Interviewer: The target is a bacterial acyl carrier protein: MSAVDAPASRLTPPVSERVRKIIASVIEVEIERVTDDAYLGVDLGADVLDQVELEVEIEDEFDVRFADDEFEIKRQTRVCDVIAQVQRKLAEGR

The starting nanobody, numbered sequentially along its chain, is: EVQLVESGGGLVQPGGSLRLSCAASGVTESAIAMGWFRQAPGKGREFVATHSREDYPGRTNYADSVKGRFTISRDNAGNSVYLQMNSLRAEDTAVYYCLFLQPGDGSPYFASTYWGQGTQVTVSS

Predicted starting complex, target first:
């Protein structure tokens, strides 16, 4: 992302940073632990209720709506996978 | 197939009370958690309360905005959930959706999630 392309992009944190903050807040872990390769379950301690809260909080933050089965948290889901799901959803809406 | 039926919504004055109920049918096992989310016009769904079994995942939580006013409970069979709402305010106006989490495929991070159709709560003079 280039700071010279649009004023809004300079004032708005990247999607990845906004998603990491949501993950840290929902799971209640330090932001420094929310690294791209961290697994939400085994590394960060997310549970099944966190799955629901993440979907809802992301929908609210980015003003998007995931269809049934579109937003998934599984045993193998990492922070980067969540970020990619959000980026893909936003690209479809644009 | 799991089906959820909410009831107990309606129109009340500020300071009033309502008791929401949600019953799951078509189930063969106890929910690992049940709860309530709500959606005001023009907003996303907002967490209200959850009640979980102590053995999976073992949490009972309330949104800060409802603590001390709302109480969640479940029946002995674990497939009905209730929300006692006291001291209601205009900002509590929303459609309230029941949430039911059925055990997944053995993963502690996966559950089948079912949402009810919603019941309207309106707090107005």

Designer: Every structure and effect on binding here is a computational prediction, not a measurement.

Interviewer: What does I32→W/Y109→F do to the binder? I32 in CDR1 touches target V48, and Y109 in CDR3 meets target G41 and R75.

Designer: Predicted affinity is about the same, so neither edit stays. W32 still touches V48, while F109 lies against target L40, G41, A46, D47 and I73. The ring changes neighbours without an evident benefit.

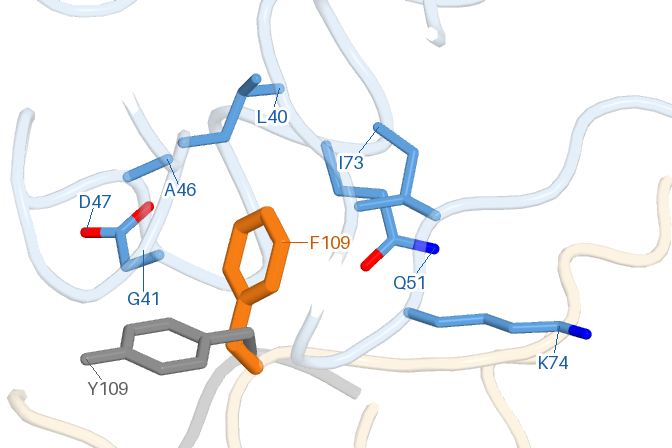
Y109→F is shown near target L40, G41 and I73, with the old side chain gray, the new one orange and target residues blue. Here and below, any dashes link polar atoms that lie close in one sampled model; the text goes by what most predictions agree on, which may be fewer bonds.

Interviewer: And F110→Y, where the CDR3 phenylalanine only grazes target V48, Q51 and I73?

Designer: It makes little difference in silico, and F110 stays. The tyrosine rests on target K74 and R75 and hydrogen-bonds to the R75 backbone. That bond may only repay the cost of taking the hydroxyl out of water.

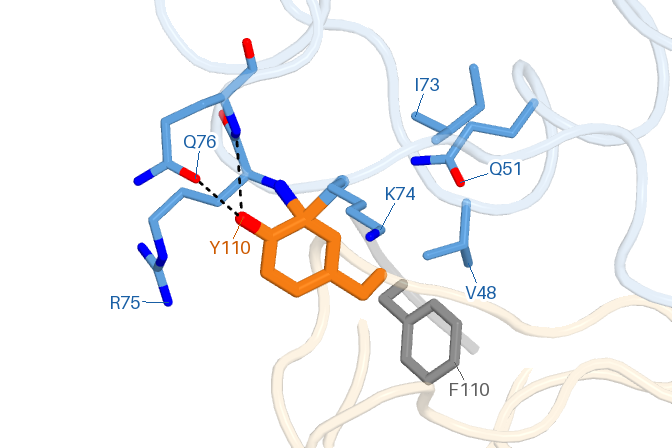
F110→Y is shown with target V48, Q51, I73, K74 and R75.

Interviewer: Its neighbour A111 sits against target V48. What about A111→L?

Designer: Predicted binding holds level, so alanine remains. Leucine touches target Q51 instead. Elsewhere, binder Y56 reaches target V48 and the binder R45 backbone bonds to target D60, while binder Y109 trades target G41 for K74. These changes may cancel out.

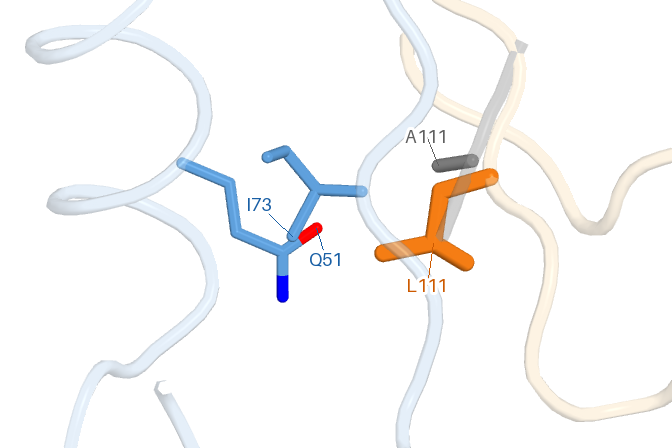
A111→L is shown near target Q51 and I73, with the old binder laid onto the new pose.

Interviewer: T113, also in CDR3, brushes target Q51 and V52. How does T113→Y fare?

Designer: It is predicted to strengthen binding, and this becomes the best design so far. Tyrosine lies against Q51 and V52 and hydrogen-bonds to target E55. Its ring probably covers helix surface that threonine can hardly reach, while presenting a hydroxyl to the acid.

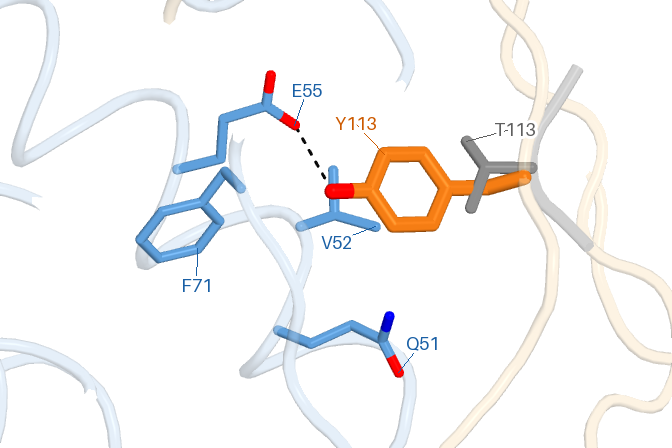
T113→Y is shown with target Q51, V52, E55 and F71.

Interviewer: Back in CDR1, what happens with I32→L, at the contact with target V48?

Designer: Predicted affinity is essentially unchanged, and I32 stays. Leucine touches the same valine, as tryptophan does, suggesting that this spot has little preference among these hydrophobic shapes.

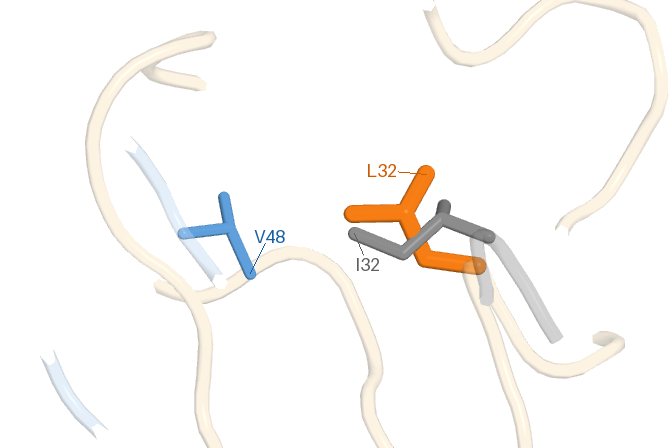
I32→L is shown beside target V48.

Interviewer: What about S107→E/Y113→R? S107 in CDR3 skims target R75, while Y113 holds target Q51, V52 and E55.

Designer: The variant roughly matches the best design so far in silico and is set aside. E107 leans on R75 and bonds to its backbone. R113 forms a salt bridge with E55 but gives up the ring's packing. A gain at one position could be masking a loss at the other.

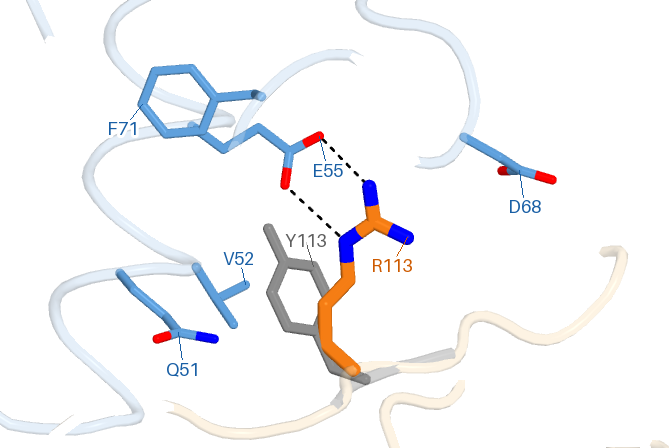
Y113→R is shown with target Q51, V52, E55 and D68.

Interviewer: Binder F110 now rests against target Q51, I73 and K74. What does F110→P do?

Designer: Predicted affinity decreases, so F110 remains. The model cannot place this variant reliably, leaving no new contacts to interpret. Proline removes the aromatic ring and constrains the backbone, and either could disturb the loop.

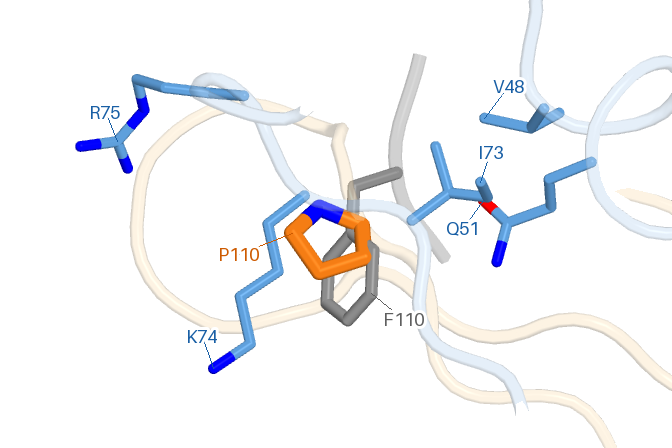
F110→P is shown near target Q51, I73 and K74, with the variant laid onto the earlier design's pose.

Interviewer: And L101→F/P108→E in CDR3? L101 contacts target V48 and L49, and P108 lightly touches target D47 and V48.

Designer: This pair outperforms the best design so far in silico, and both edits carry forward. F101 covers target V48 and V52, while E108 just reaches target R75. Framework F37 and F47 gain target L49, and binder Y109 forms a backbone-to-backbone hydrogen bond with V48, though binder I32 and T50 lose contacts. The larger ring may fit the hydrophobic patch better, or removing proline may let the loop settle; neither edit can be credited alone.

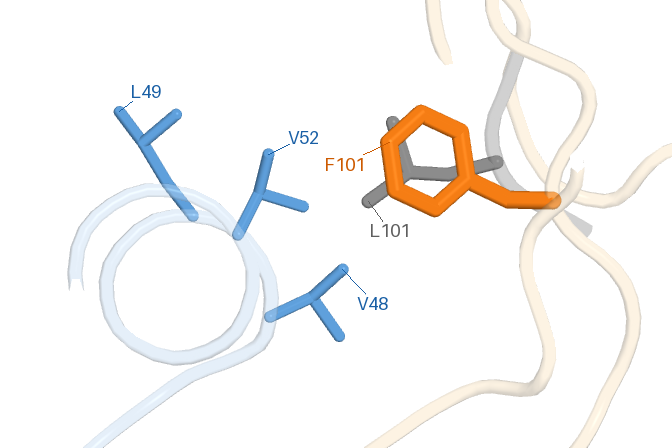
L101→F is shown with target V48, L49 and V52.

Interviewer: In that design, binder F110 nestles among target L40, G41, A46, D47, Q51, I73, K74 and R75. How about F110→V?

Designer: It is predicted to weaken binding and is dropped. Valine retains only Q51, I73 and K74, and binder Y109 loses its backbone bond to target V48. A short, branched side chain seems unable to fill the space.

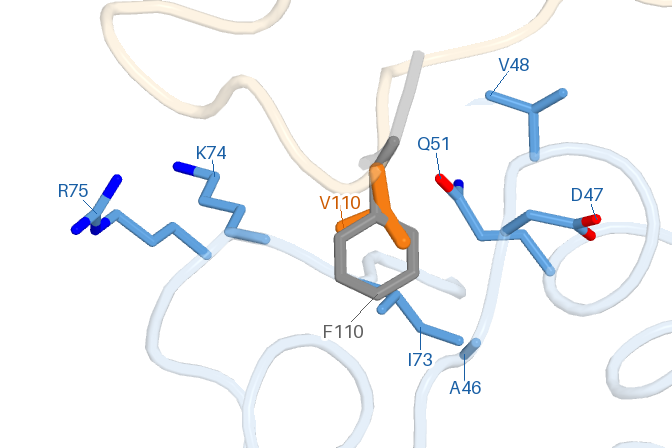
F110→V is shown with target A46, D47, Q51, I73 and K74.

Interviewer: What does Y113→K do, replacing the tyrosine that covers target Q51 and V52 and bonds to E55?

Designer: Predicted affinity is far lower, so Y113 stays. Lysine makes a salt bridge with E55, but the binder shifts position. Target L49 passes from binder F37 and F47 to T50 and S52, and binder R59 pairs with target D50. The new charge pairs apparently cannot replace the seating that the ring provides.

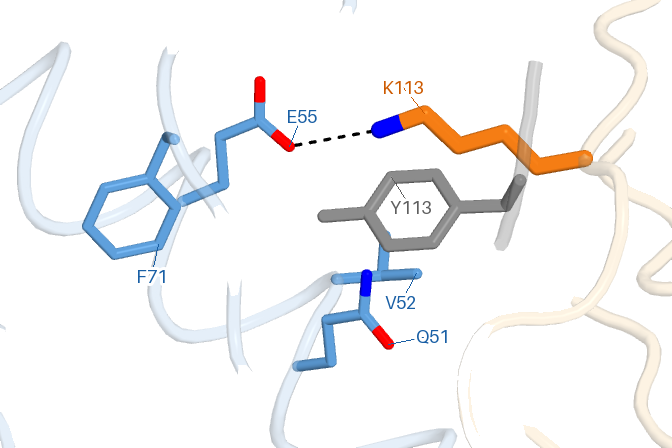
Y113→K is shown with target Q51, V52, E55 and F71.

Interviewer: And D105→Y/Y113→S? D105 in CDR3 has a glancing contact with target K74, and Y113 still engages target Q51, V52 and E55.

Designer: The variant underperforms badly in silico and is discarded. No dependable bound arrangement emerges. Serine is probably too short to do tyrosine's job, but the edit at 105 may contribute too.

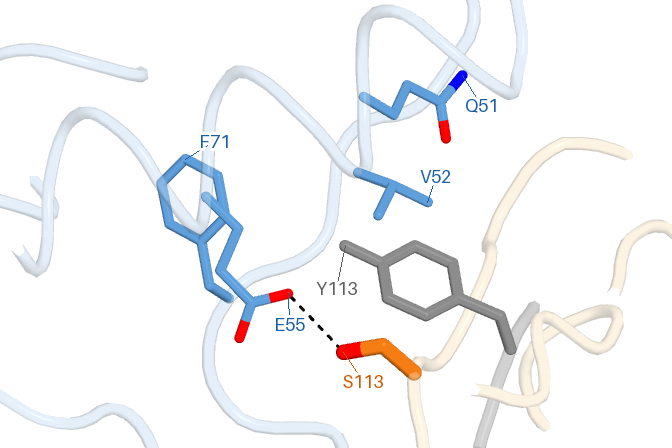
Y113→S is shown with target Q51, V52, E55 and F71.

Interviewer: How does F110→L fare in the ring's site, between target L40, A46, Q51 and the I73 loop?

Designer: Predicted affinity is lower, and phenylalanine is retained. Leucine holds only Q51 and I73, and the backbone bond between binder Y109 and target V48 disappears again. As with valine, being hydrophobic appears insufficient without the broad ring.

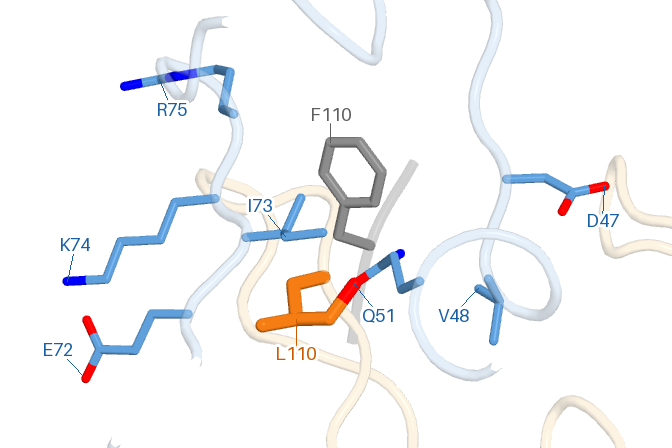
F110→L is shown with target D47, V48, Q51, I73 and K74.

Interviewer: L99 in CDR3 presses against target V52. What comes of L99→M?

Designer: The edit is predicted to weaken binding, so L99 remains. Methionine still meets V52, but binder F110 loses target L40 and A46, and binder S107 loses target R75. Leucine's branched shape may brace the loop better than a flexible chain does.

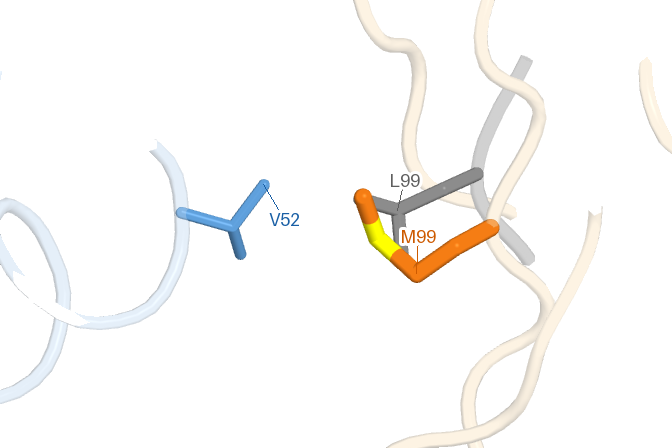
L99→M is shown beside target V52.

Interviewer: What about S107→G, where the serine now lies against target R75?

Designer: Predicted affinity increases, making this the best design so far. Glycine scarcely touches R75, and binder F110 also lets go of it. However, binder D105 gains a backbone-to-backbone hydrogen bond with R75, and binder Y109 reaches target V42. Glycine's freedom plausibly allows a turn that brings the two backbones together.

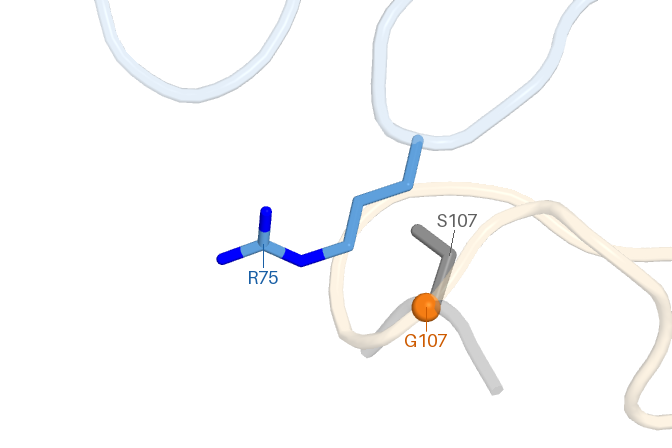
S107→G is shown beside target R75.

Interviewer: And G107→R/F110→Y? G107 grazes target R75, while F110 contacts target L40, G41, A46, D47, Q51, I73 and K74.

Designer: Predicted affinity decreases sharply, and neither edit is kept. R107 hardly engages R75, Y110 touches only G41 and R75, and binder D105 loses its backbone bond and its contact with K74. Arginine may hinder the turn or repel the basic target loop, and the hydroxyl may fit poorly now that the ring is more enclosed. Since F110→Y alone is neutral in the starting design, the cause remains uncertain.

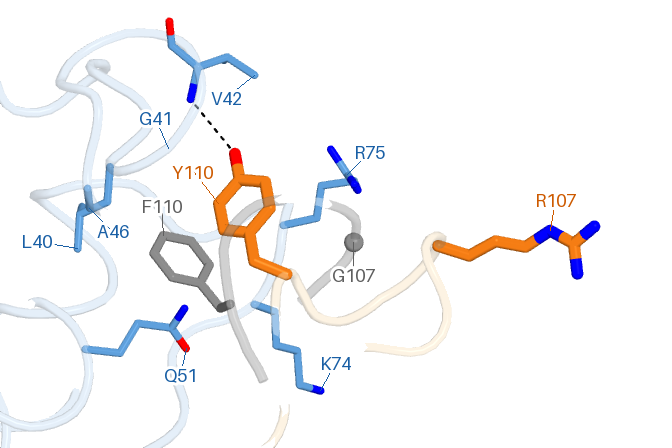
G107→R/F110→Y is shown with target L40, G41, A46, Q51, K74 and R75.

Interviewer: Binder F101 covers target V48 and V52. What does F101→Y do?

Designer: It is predicted to weaken binding greatly, so F101 stays. Tyrosine touches the same valines, and the contacts do not explain the loss. One possibility is the cost of burying a hydroxyl without a partner.

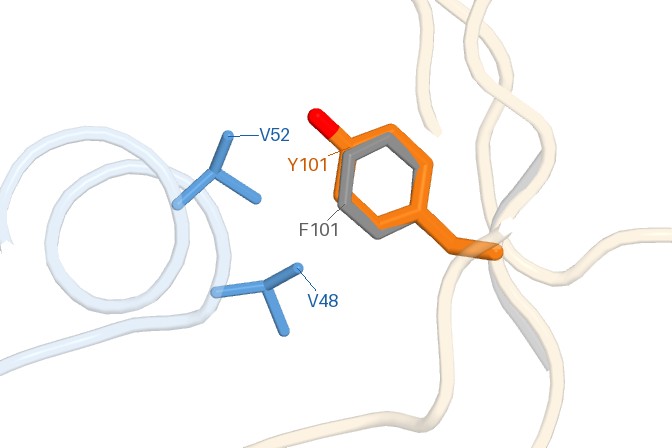
F101→Y is shown with target V48 and V52.

Interviewer: With G107 in the binder, how does Y113→K fare? The tyrosine still meets target Q51, V52 and E55.

Designer: It again underperforms by a wide margin in silico and is rejected. Lysine pairs with E55, the binder shifts, and framework F37 and F47 lose target L49. The repeated pattern suggests that tyrosine helps orient the binder in a way lysine cannot.

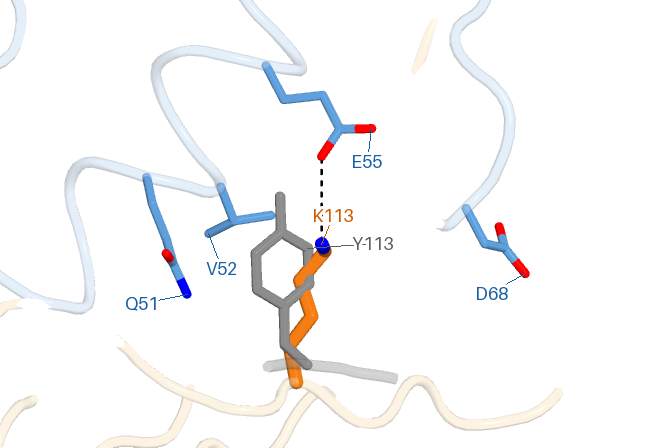
Y113→K is shown with target Q51, V52, E55 and D68.

Interviewer: G106 in CDR3 sits just within reach of target I73, K74 and R75. What about G106→A?

Designer: Predicted affinity is lower, so glycine stays. Alanine finds no lasting contact. Binder E108 and F110 pick up R75, but binder D105 loses K74 and its backbone bond to R75. Even a methyl group may disfavor the turn that supports that bond.

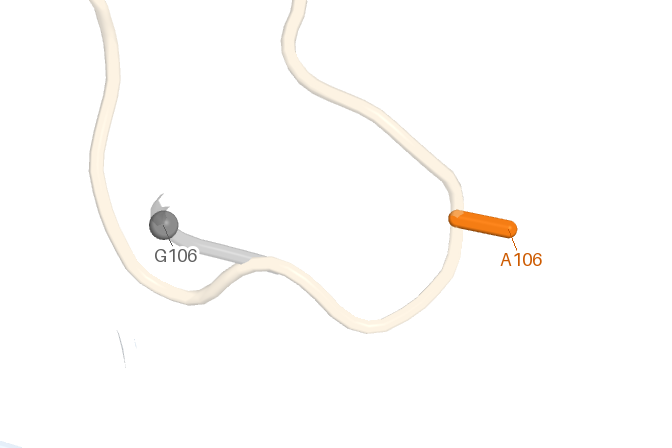
G106→A is shown with the old binder laid onto the new pose and no target residue close enough to draw.

Interviewer: Which design comes out best overall?

Designer: The one carrying L101→F/S107→G/P108→E/T113→Y. Its predicted affinity is far higher than the starting design's, and its interface is modelled with confidence. Its sequence is: EVQLVESGGGLVQPGGSLRLSCAASGVTESAIAMGWFRQAPGKGREFVATHSREDYPGRTNYADSVKGRFTISRDNAGNSVYLQMNSLRAEDTAVYYCLFFQPGDGGEYFASYYWGQGTQVTVSS

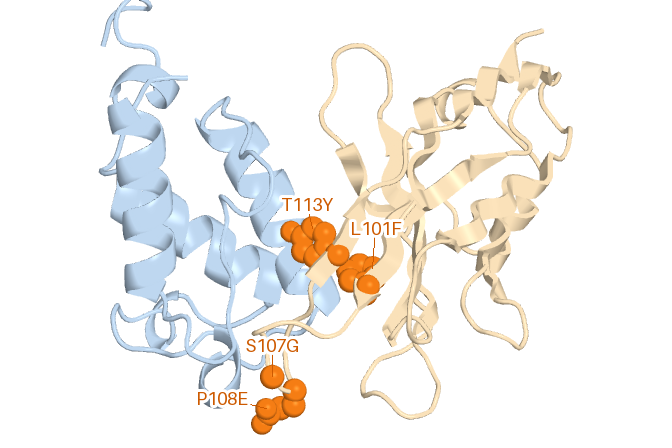
The whole final complex is shown with the target pale blue, the binder pale orange and side chains that differ from the start as orange spheres.

Interviewer: What does this target want from a binder?

Designer: The predictions favor hydrophobic cover over the target helix bearing V48, L49, V52 and V56. Framework F37, F47 and W115 supply it, together with L99 and F101 in CDR3. They also favor phenylalanine at binder 110, spanning target L40, A46, Q51 and I73, and tyrosine at binder 113, combining ring packing with a hydrogen bond to target E55.

Around that core, binder R45 and E108 form modelled salt bridges with target E59 and R75, respectively, although no variant isolates their value. Glycines at binder 106 and 107 appear to let D105 bond to the target R75 backbone, while the backbone of binder Y109 bonds to target V48.

The predictions disfavor valine, leucine or proline at binder 110, lysine at 113, tyrosine at 101, methionine at 99 and alanine at 106. An added salt bridge or hydrogen bond does not reliably raise predicted affinity. What fares best is well-fitted aromatic rings on a loop free enough to lay its backbone against the target.